The target is an NYN domain-containing protein. Its binding site combines a largely hydrophobic helical surface with neighboring strands and loops that carry charged and polar side chains.

Target sequence: MNRTAILVDGAFFLARYRKVYGERDAGDARAVAKTLFGMALEHLKAVDRPREQLYRIYFYDCPPLEKSLVKPISGDSVDFGRTGAAAFRRELHDQLRRQRKMALRLGRLAERGEWQLKRSAYQQLREGSLRWDDLRDEHFEPDMRQTQVDMKIGIDIAALTYKKLVDQIILVAGDADFIPAAKLARYEGIDFILDPMWQGIAPDLHEHIDGLQSVCPRPF

Starting minibinder, 92 residues long: GDDDLDDEDENEGYDDDVRDIRSLVRDINHIYRHGRDHGSADLLRLALKFARELMRDIEDYLRETDDEGNKREARRLYRFLERIERRILRLL

This is the structural model for those sequences.
Amino acid sequence: MNRTAILVDGAFFLARYRKVYGERDAGDARAVAKTLFGMALEHLKAVDRPREQLYRIYFYDCPPLEKSLVKPISGDSVDFGRTGAAAFRRELHDQLRRQRKMALRLGRLAERGEWQLKRSAYQQLREGSLRWDDLRDEHFEPDMRQTQVDMKIGIDIAALTYKKLVDQIILVAGDADFIPAAKLARYEGIDFILDPMWQGIAPDLHEHIDGLQSVCPRPF
Amino acid sequence: GDDDLDDEDENEGYDDDVRDIRSLVRDINHIYRHGRDHGSADLLRLALKFARELMRDIEDYLRETDDEGNKREARRLYRFLERIERRILRLL
Repeated sequence: MNRTAILVDGAFFLARYRKVYGERDAGDARAVAKTLFGMALEHLKAVDRPREQLYRIYFYDCPPLEKSLVKPISGDSVDFGRTGAAAFRRELHDQLRRQRKMALRLGRLAERGEWQLKRSAYQQLREGSLRWDDLRDEHFEPDMRQTQVDMKIGIDIAALTYKKLVDQIILVAGDADFIPAAKLARYEGIDFILDPMWQGIAPDLHEHIDGLQSVCPRPF
Repeated sequence: GDDDLDDEDENEGYDDDVRDIRSLVRDINHIYRHGRDHGSADLLRLALKFARELMRDIEDYLRETDDEGNKREARRLYRFLERIERRILRLL
């Protein structure tokens, strides 16, 4: 079947969005969702396929942190569920759920503890540029782990392949975690295209993809 | 057989995390079976990687969850993944 699946690593896309499209719209979930769908259509144009050959767009992300915590130094409360970041992410996911041919694929937010030092703060303490007496709340981050996102990307690539649902996969991502699944797809005759949104890629990725294609505006 | 999962109707009453885990286990099992049936070490290694990752995620889920029904199902899915892991290791 001559159809294209477009798989989007959500965290990667949102980070690149700021660099490519600027900060103004990066907090507007409706604008971001519209840009995502527009990017998918540009990918179809770039491979000379009509919109009817779009199988599905998959967006892989995690739900936002909803927990209330007491800040480690000040003792002030923070309700992460009431943050602008959480509201943005919830609205984005709602917009995507309403979009035809869009599949929202959510990983899980595994909450490990309350707070941990940011790596940068740890390095500053070690170097002596930050003292223990100088620690502030901003030197800490919630102790949580996003899980299942990369696994779901890989599993979905494999499933699309062995079920023969598409003959082309376009992956919007920037790292190598998908290489084994991409090798499977290509071995089975699937055209595998990477869109790193103009970010540089590791040299070993080139040998595992059939194309490198960034359709968003180049940030320089 | 011993690599089957239950009917989809048995997903009623479980939370979304257990439903997702169940779906992932089913997909991992399909990758494993395809690798086994075609003698593909690459597919077997892929299924093994995913099985181990999902087992770690289930361990996290079990620490966070209070509902005994959901925990029981998650443990059953964990044991299913352990069987897949053992079978893959015998083939590699």

Every structure and every effect on binding described here is computed, not measured.

At the start, the binder's first two helices cover target residues Met151, Ile155, Ala158 and Leu184, while its acidic side chains pair with the target's Arg108, Arg145 and Lys152. Each mutant is compared with the parent sequence, meaning the best design so far.

The first mutation, L54T, changes a leucine in binder helix 2 that rests against target Met151. It is predicted to weaken binding. Threonine only grazes the methionine, suggesting that it is too short and polar to fill this hydrophobic spot. Leu54 stays.

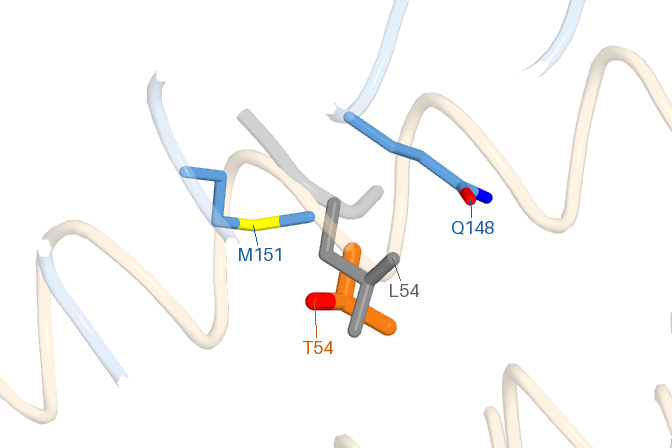
L54T beside target Gln148 and Met151, with the old side chain gray, the new one orange and target residues blue. Here and below, any dashes link polar atoms that lie close in one sampled model; a bond that most other predictions lack is treated as absent in the text.

D27G removes an aspartate side chain in helix 1 that lies against target Ile155. Predicted affinity rises, and the mutation enters the parent sequence. Glycine itself makes little contact, but binder Asp42 and Lys49 gain salt bridges to target Lys183 and Asp177, while binder Phe50 trades target Ile155 for Asp150. Removing a charge from a hydrophobic surface may let the helices settle more favorably.

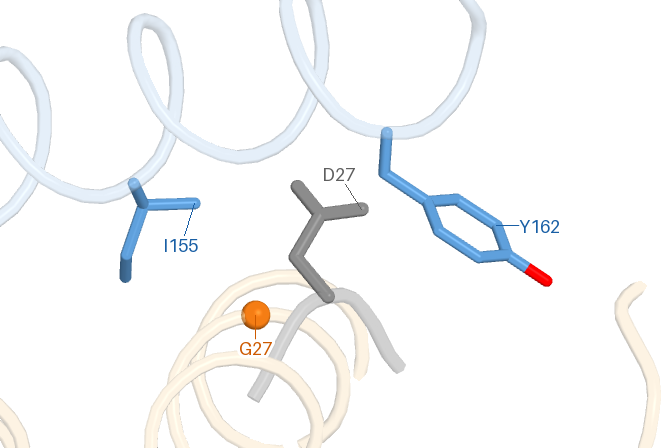
D27G with target Ile155 and Tyr162.

H38Y replaces a helix 1 histidine that just brushes target Tyr187. Predicted binding is essentially unchanged, so His38 remains. The tyrosine leans on Tyr187 and hydrogen bonds to target Glu188, a reminder that added contacts need not bring a net gain.

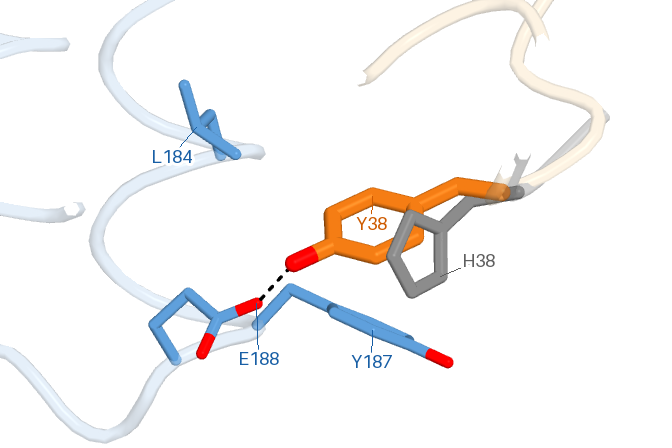
H38Y with target Leu184, Tyr187 and Glu188.

In helix 2, L43M alters a leucine that touches target Leu184. This is expected neither to help nor to hurt, and it is not kept. Methionine meets the same residue, apparently doing the same hydrophobic job.

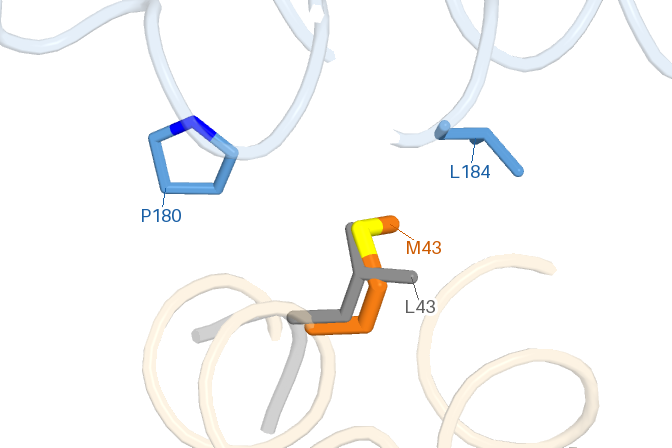
L43M with target Pro180 and Leu184.

L43W exchanges that same leucine, next to target Leu184, for tryptophan. The mutation is predicted to boost binding and is carried forward. Trp43 keeps the old contact and extends to target Ala158, Thr161 and Tyr162. Nearby, binder Leu46 gains target Ala181 and Leu184, and binder Phe50 returns to Ile155, although the Lys49 salt bridge is lost. The broad indole ring probably fills space that leucine and methionine leave empty.

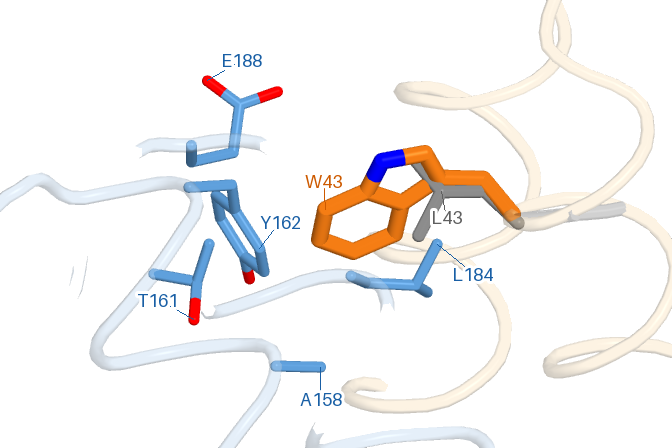
L43W with target Ala158, Thr161, Tyr162, Leu184 and Glu188, the old binder superimposed on the new pose.

L24D/H34Y/W43F/D57E spans both helices. In the parent sequence, Leu24 touches target Gln148 and Lys152, His34 meets target Tyr162, Trp43 occupies the patch just described, and the Asp57 backbone hydrogen bonds to target Arg108. Predicted affinity falls sharply, and the set is dropped. Binder Asp24 and Glu57 form salt bridges to Lys152 and Arg108, and Tyr34 hydrogen bonds to target Glu188, but Phe43 retains only target Leu184. The smaller ring may be costly, as may the charge of Asp24 against target Met151 and Ile155, but their effects cannot be separated.

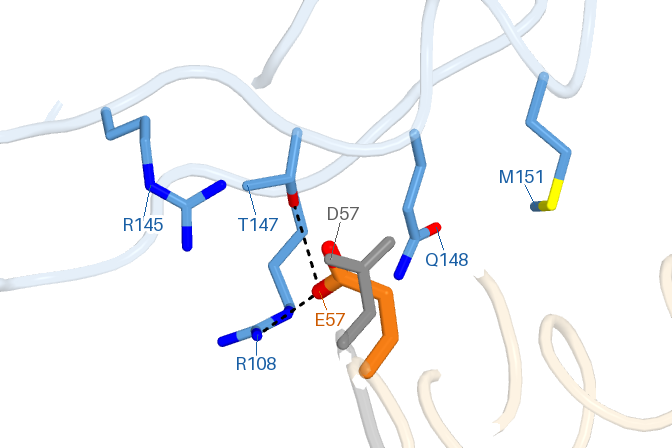
D57E with target Arg108, Arg145, Thr147, Gln148 and Met151.

H38N revisits binder His38, which now has no lasting contact with the target. Predicted affinity holds level, and the histidine stays. Asparagine finds no partner either, so this position seems peripheral. Elsewhere, binder Asp17 gains a salt bridge to target Arg108 without evident benefit.

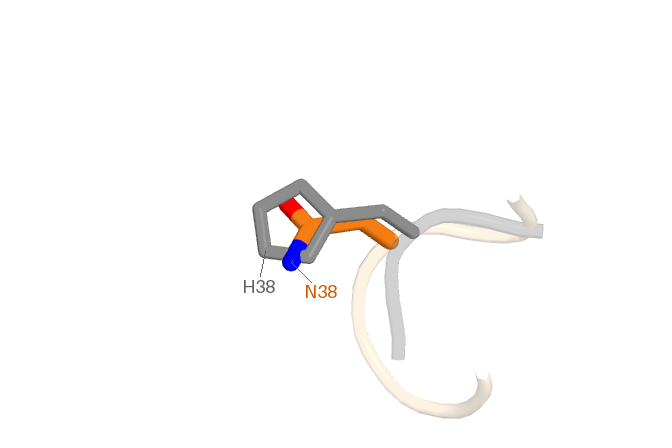
H38N, with no target residue near enough to draw.

L24K/D42V/F50E/E64D alters both hydrophobic and charged contacts. Binder Leu24 lies against target Gln148 and Lys152, Asp42 pairs with target Lys183, Phe50 covers target Met151, Gly154 and Ile155, and Glu64 engages target Arg108, Ala110 and Glu111. The combination is expected to hurt badly and is discarded. The binder can no longer be placed reliably, so its new contacts are unknown. Putting glutamate on the hydrophobic surface beneath Phe50 is a plausible cause, though any of the mutations could contribute.

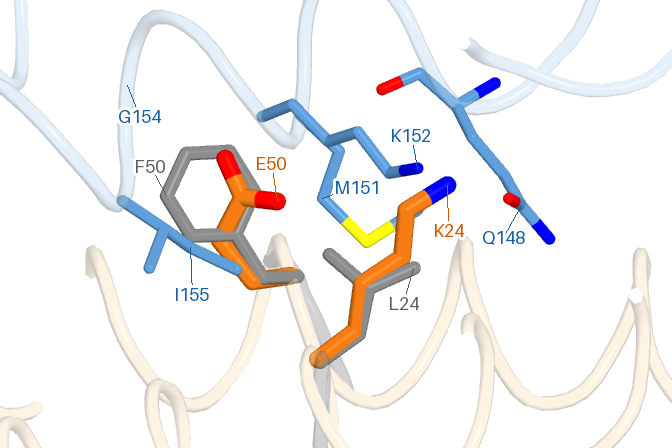
L24K and F50E, overlaid on the earlier pose, with target Gln148, Met151, Lys152, Gly154 and Ile155.

H30Y changes a helix 1 histidine that sits against target Tyr162. It is predicted to diminish binding greatly and is not adopted. Tyr30 still touches Tyr162, but the binder shifts: its Trp43 leaves target Ala158, Thr161 and Tyr162 and picks up Tyr187. The larger ring at position 30 may pry the tryptophan out of its seat.

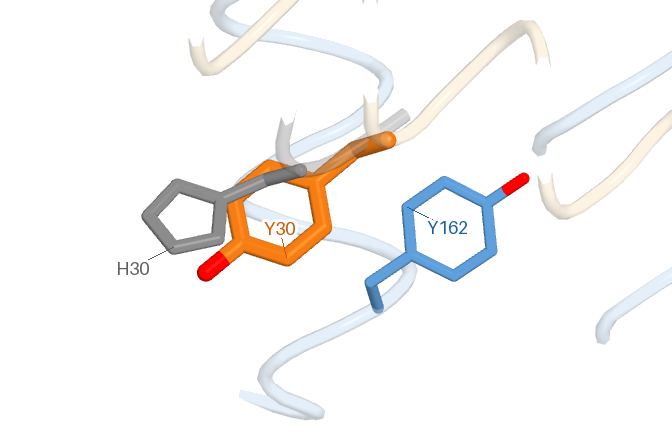
H30Y with target Tyr162.

H30R puts arginine in place of the same histidine beside target Tyr162. There is little change in predicted binding, and His30 is retained. Arginine preserves the contact, perhaps because its flexible chain can adapt to the available space.

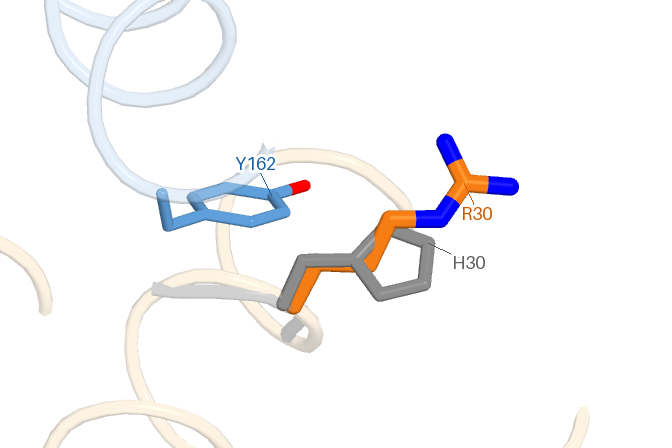
H30R with target Tyr162.

With H30F, that histidine next to target Tyr162 becomes phenylalanine. Predicted affinity falls, so the parent sequence stands. Phe30 touches both Tyr162 and target Ala158, while binder Trp43 loses Ala158 and binder His34 loses Tyr162. Together, the substitutions at position 30 suggest that a rigid six-membered ring crowds its neighbors in a way that histidine and arginine do not.

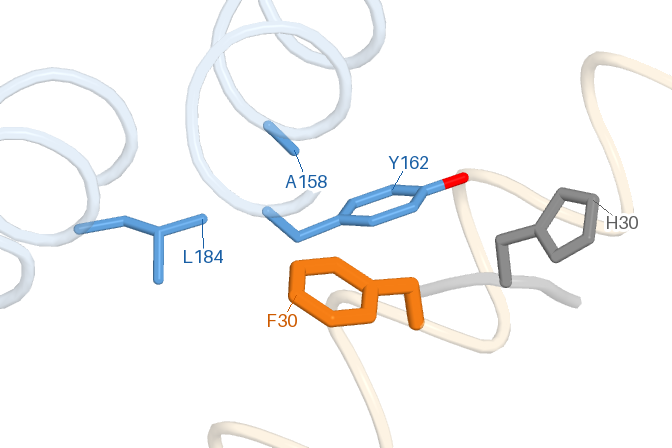
H30F with target Ala158, Tyr162 and Leu184.

E53Y replaces a helix 2 glutamate that scarcely reaches target Met151. The predicted effect is neutral, and Glu53 stays. Tyrosine settles against Met151 and hydrogen bonds to target Thr147 and the Gln148 backbone. These bonds may only repay the cost of removing water from the polar groups.

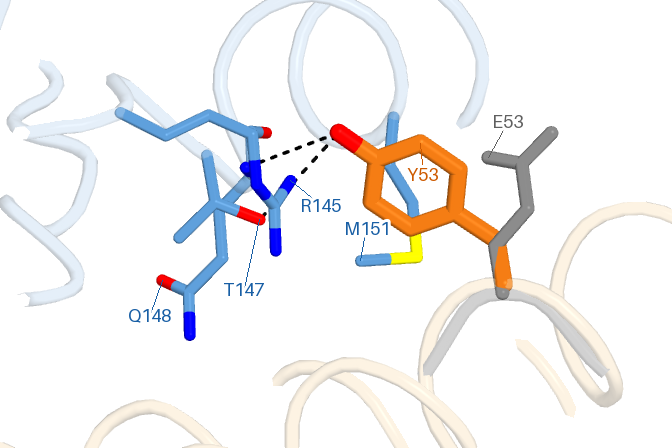
E53Y with target Arg145, Thr147, Gln148 and Met151.

L24M swaps the helix 1 leucine beside target Gln148 and Lys152 for methionine. Binding is predicted to stay much the same, leaving Leu24 in place. Methionine keeps those neighbors and adds target Met151 and Ile155, yet either hydrophobic side chain appears adequate.

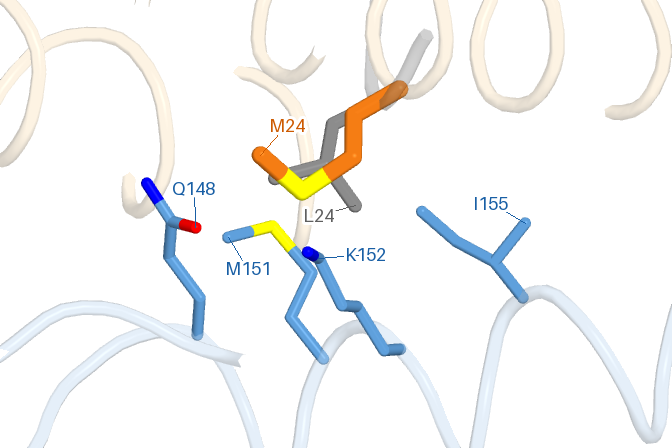
L24M with target Gln148, Met151, Lys152 and Ile155.

In D7E/D20N/Y32F/N70D, only one of the replaced residues has a steady target partner: Asp20 in helix 1 forms a salt bridge with Lys152. Asp7 lies in the binder's N-terminal loop, Tyr32 in helix 1 and Asn70 in helix 3. This mutant is predicted to strengthen binding and becomes the parent sequence.

Asn20 only skims target Leu106, Gln148 and Lys152, and the other new side chains make no lasting contact. The loop, however, gains hydrogen bonds: binder Asn11 bonds to the backbone of target Leu104, and the backbone of binder Glu12 bonds to that backbone and to target Arg97. Neutralizing position 20 might free Lys152 for Glu12, which pairs with it in this mutant, but no single mutation can be credited.

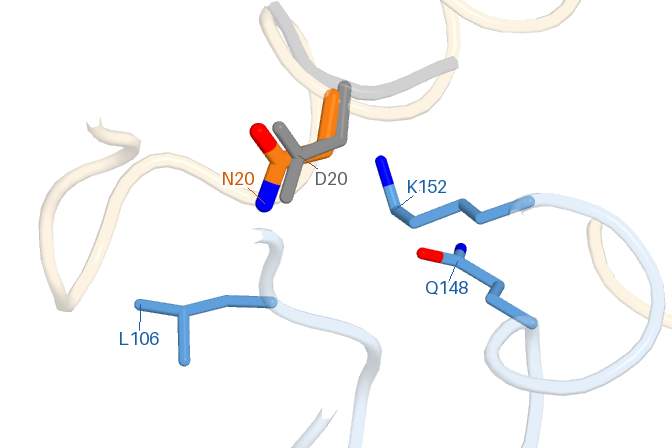
D20N with target Leu106, Gln148 and Lys152.

D9E/N11H/E12D/E64D mostly concerns that loop. Binder Asp9 grazes target Arg105, Asn11 meets target Arg97 and Leu104, and Glu12 runs along target Leu104 to Leu106 while also engaging Arg97 and Lys152. In helix 2, Glu64 contacts target Arg108, Ala110 and Glu111. Predicted affinity hardly moves, and the set is not kept. His11 adds contacts with target Met102 and Ala103, and Asp12 adds a salt bridge to Arg105, whereas the shorter Asp64 holds only Arg108. Gains and losses may cancel, or the preserved backbone bonds may matter more than these side chains.

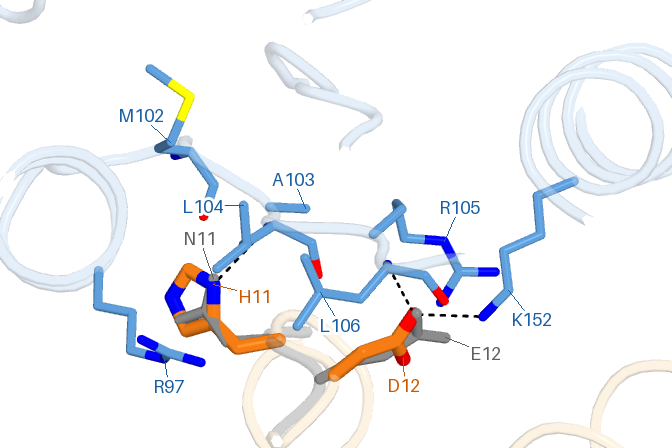
E12D and N11H with target Arg97, Met102, Ala103, Leu104, Arg105, Leu106 and Lys152.

The best design overall carries D7E/D20N/D27G/Y32F/L43W/N70D and is predicted to bind far better than the starting minibinder.

Final sequence: GDDDLDEEDENEGYDDDVRNIRSLVRGINHIFRHGRDHGSADWLRLALKFARELMRDIEDYLRETDDEGDKREARRLYRFLERIERRILRLL

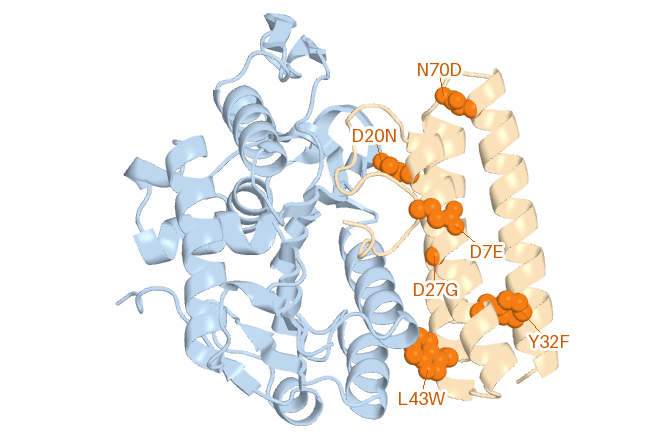
The final complex, with the target pale blue, the binder pale orange and side chains that differ from the start as orange spheres.

Against this target, the predictions favor a hydrophobic center bordered by polar contacts. Binder position 43 does best with tryptophan, which spans target Ala158, Thr161, Tyr162 and Leu184. Binder Leu24, Ile28, Ile31, Leu46, Phe50 and Leu54 cover the rest of the helical surface, and position 27 fares better as glycine than as aspartate. Around the border, the binder's acidic Asp42 pairs with target Lys183, and its Asp57 and Glu64 with target Arg108. The N-terminal loop extends the interface through backbone bonds to target Leu104, salt bridges from Glu10 and Glu12 to target Arg56 and Lys152, and the ring of Tyr14 against target His93 and Leu106.

The predictions disfavor threonine at binder position 54 and tyrosine or phenylalanine at position 30. Charges at positions 24 and 50 also look risky, though that evidence comes only from combined mutations. Extra hydrogen bonds from positions 38 and 53 bring no clear predicted gain, so the modelled priority is to keep the hydrophobic center filled and Trp43 seated.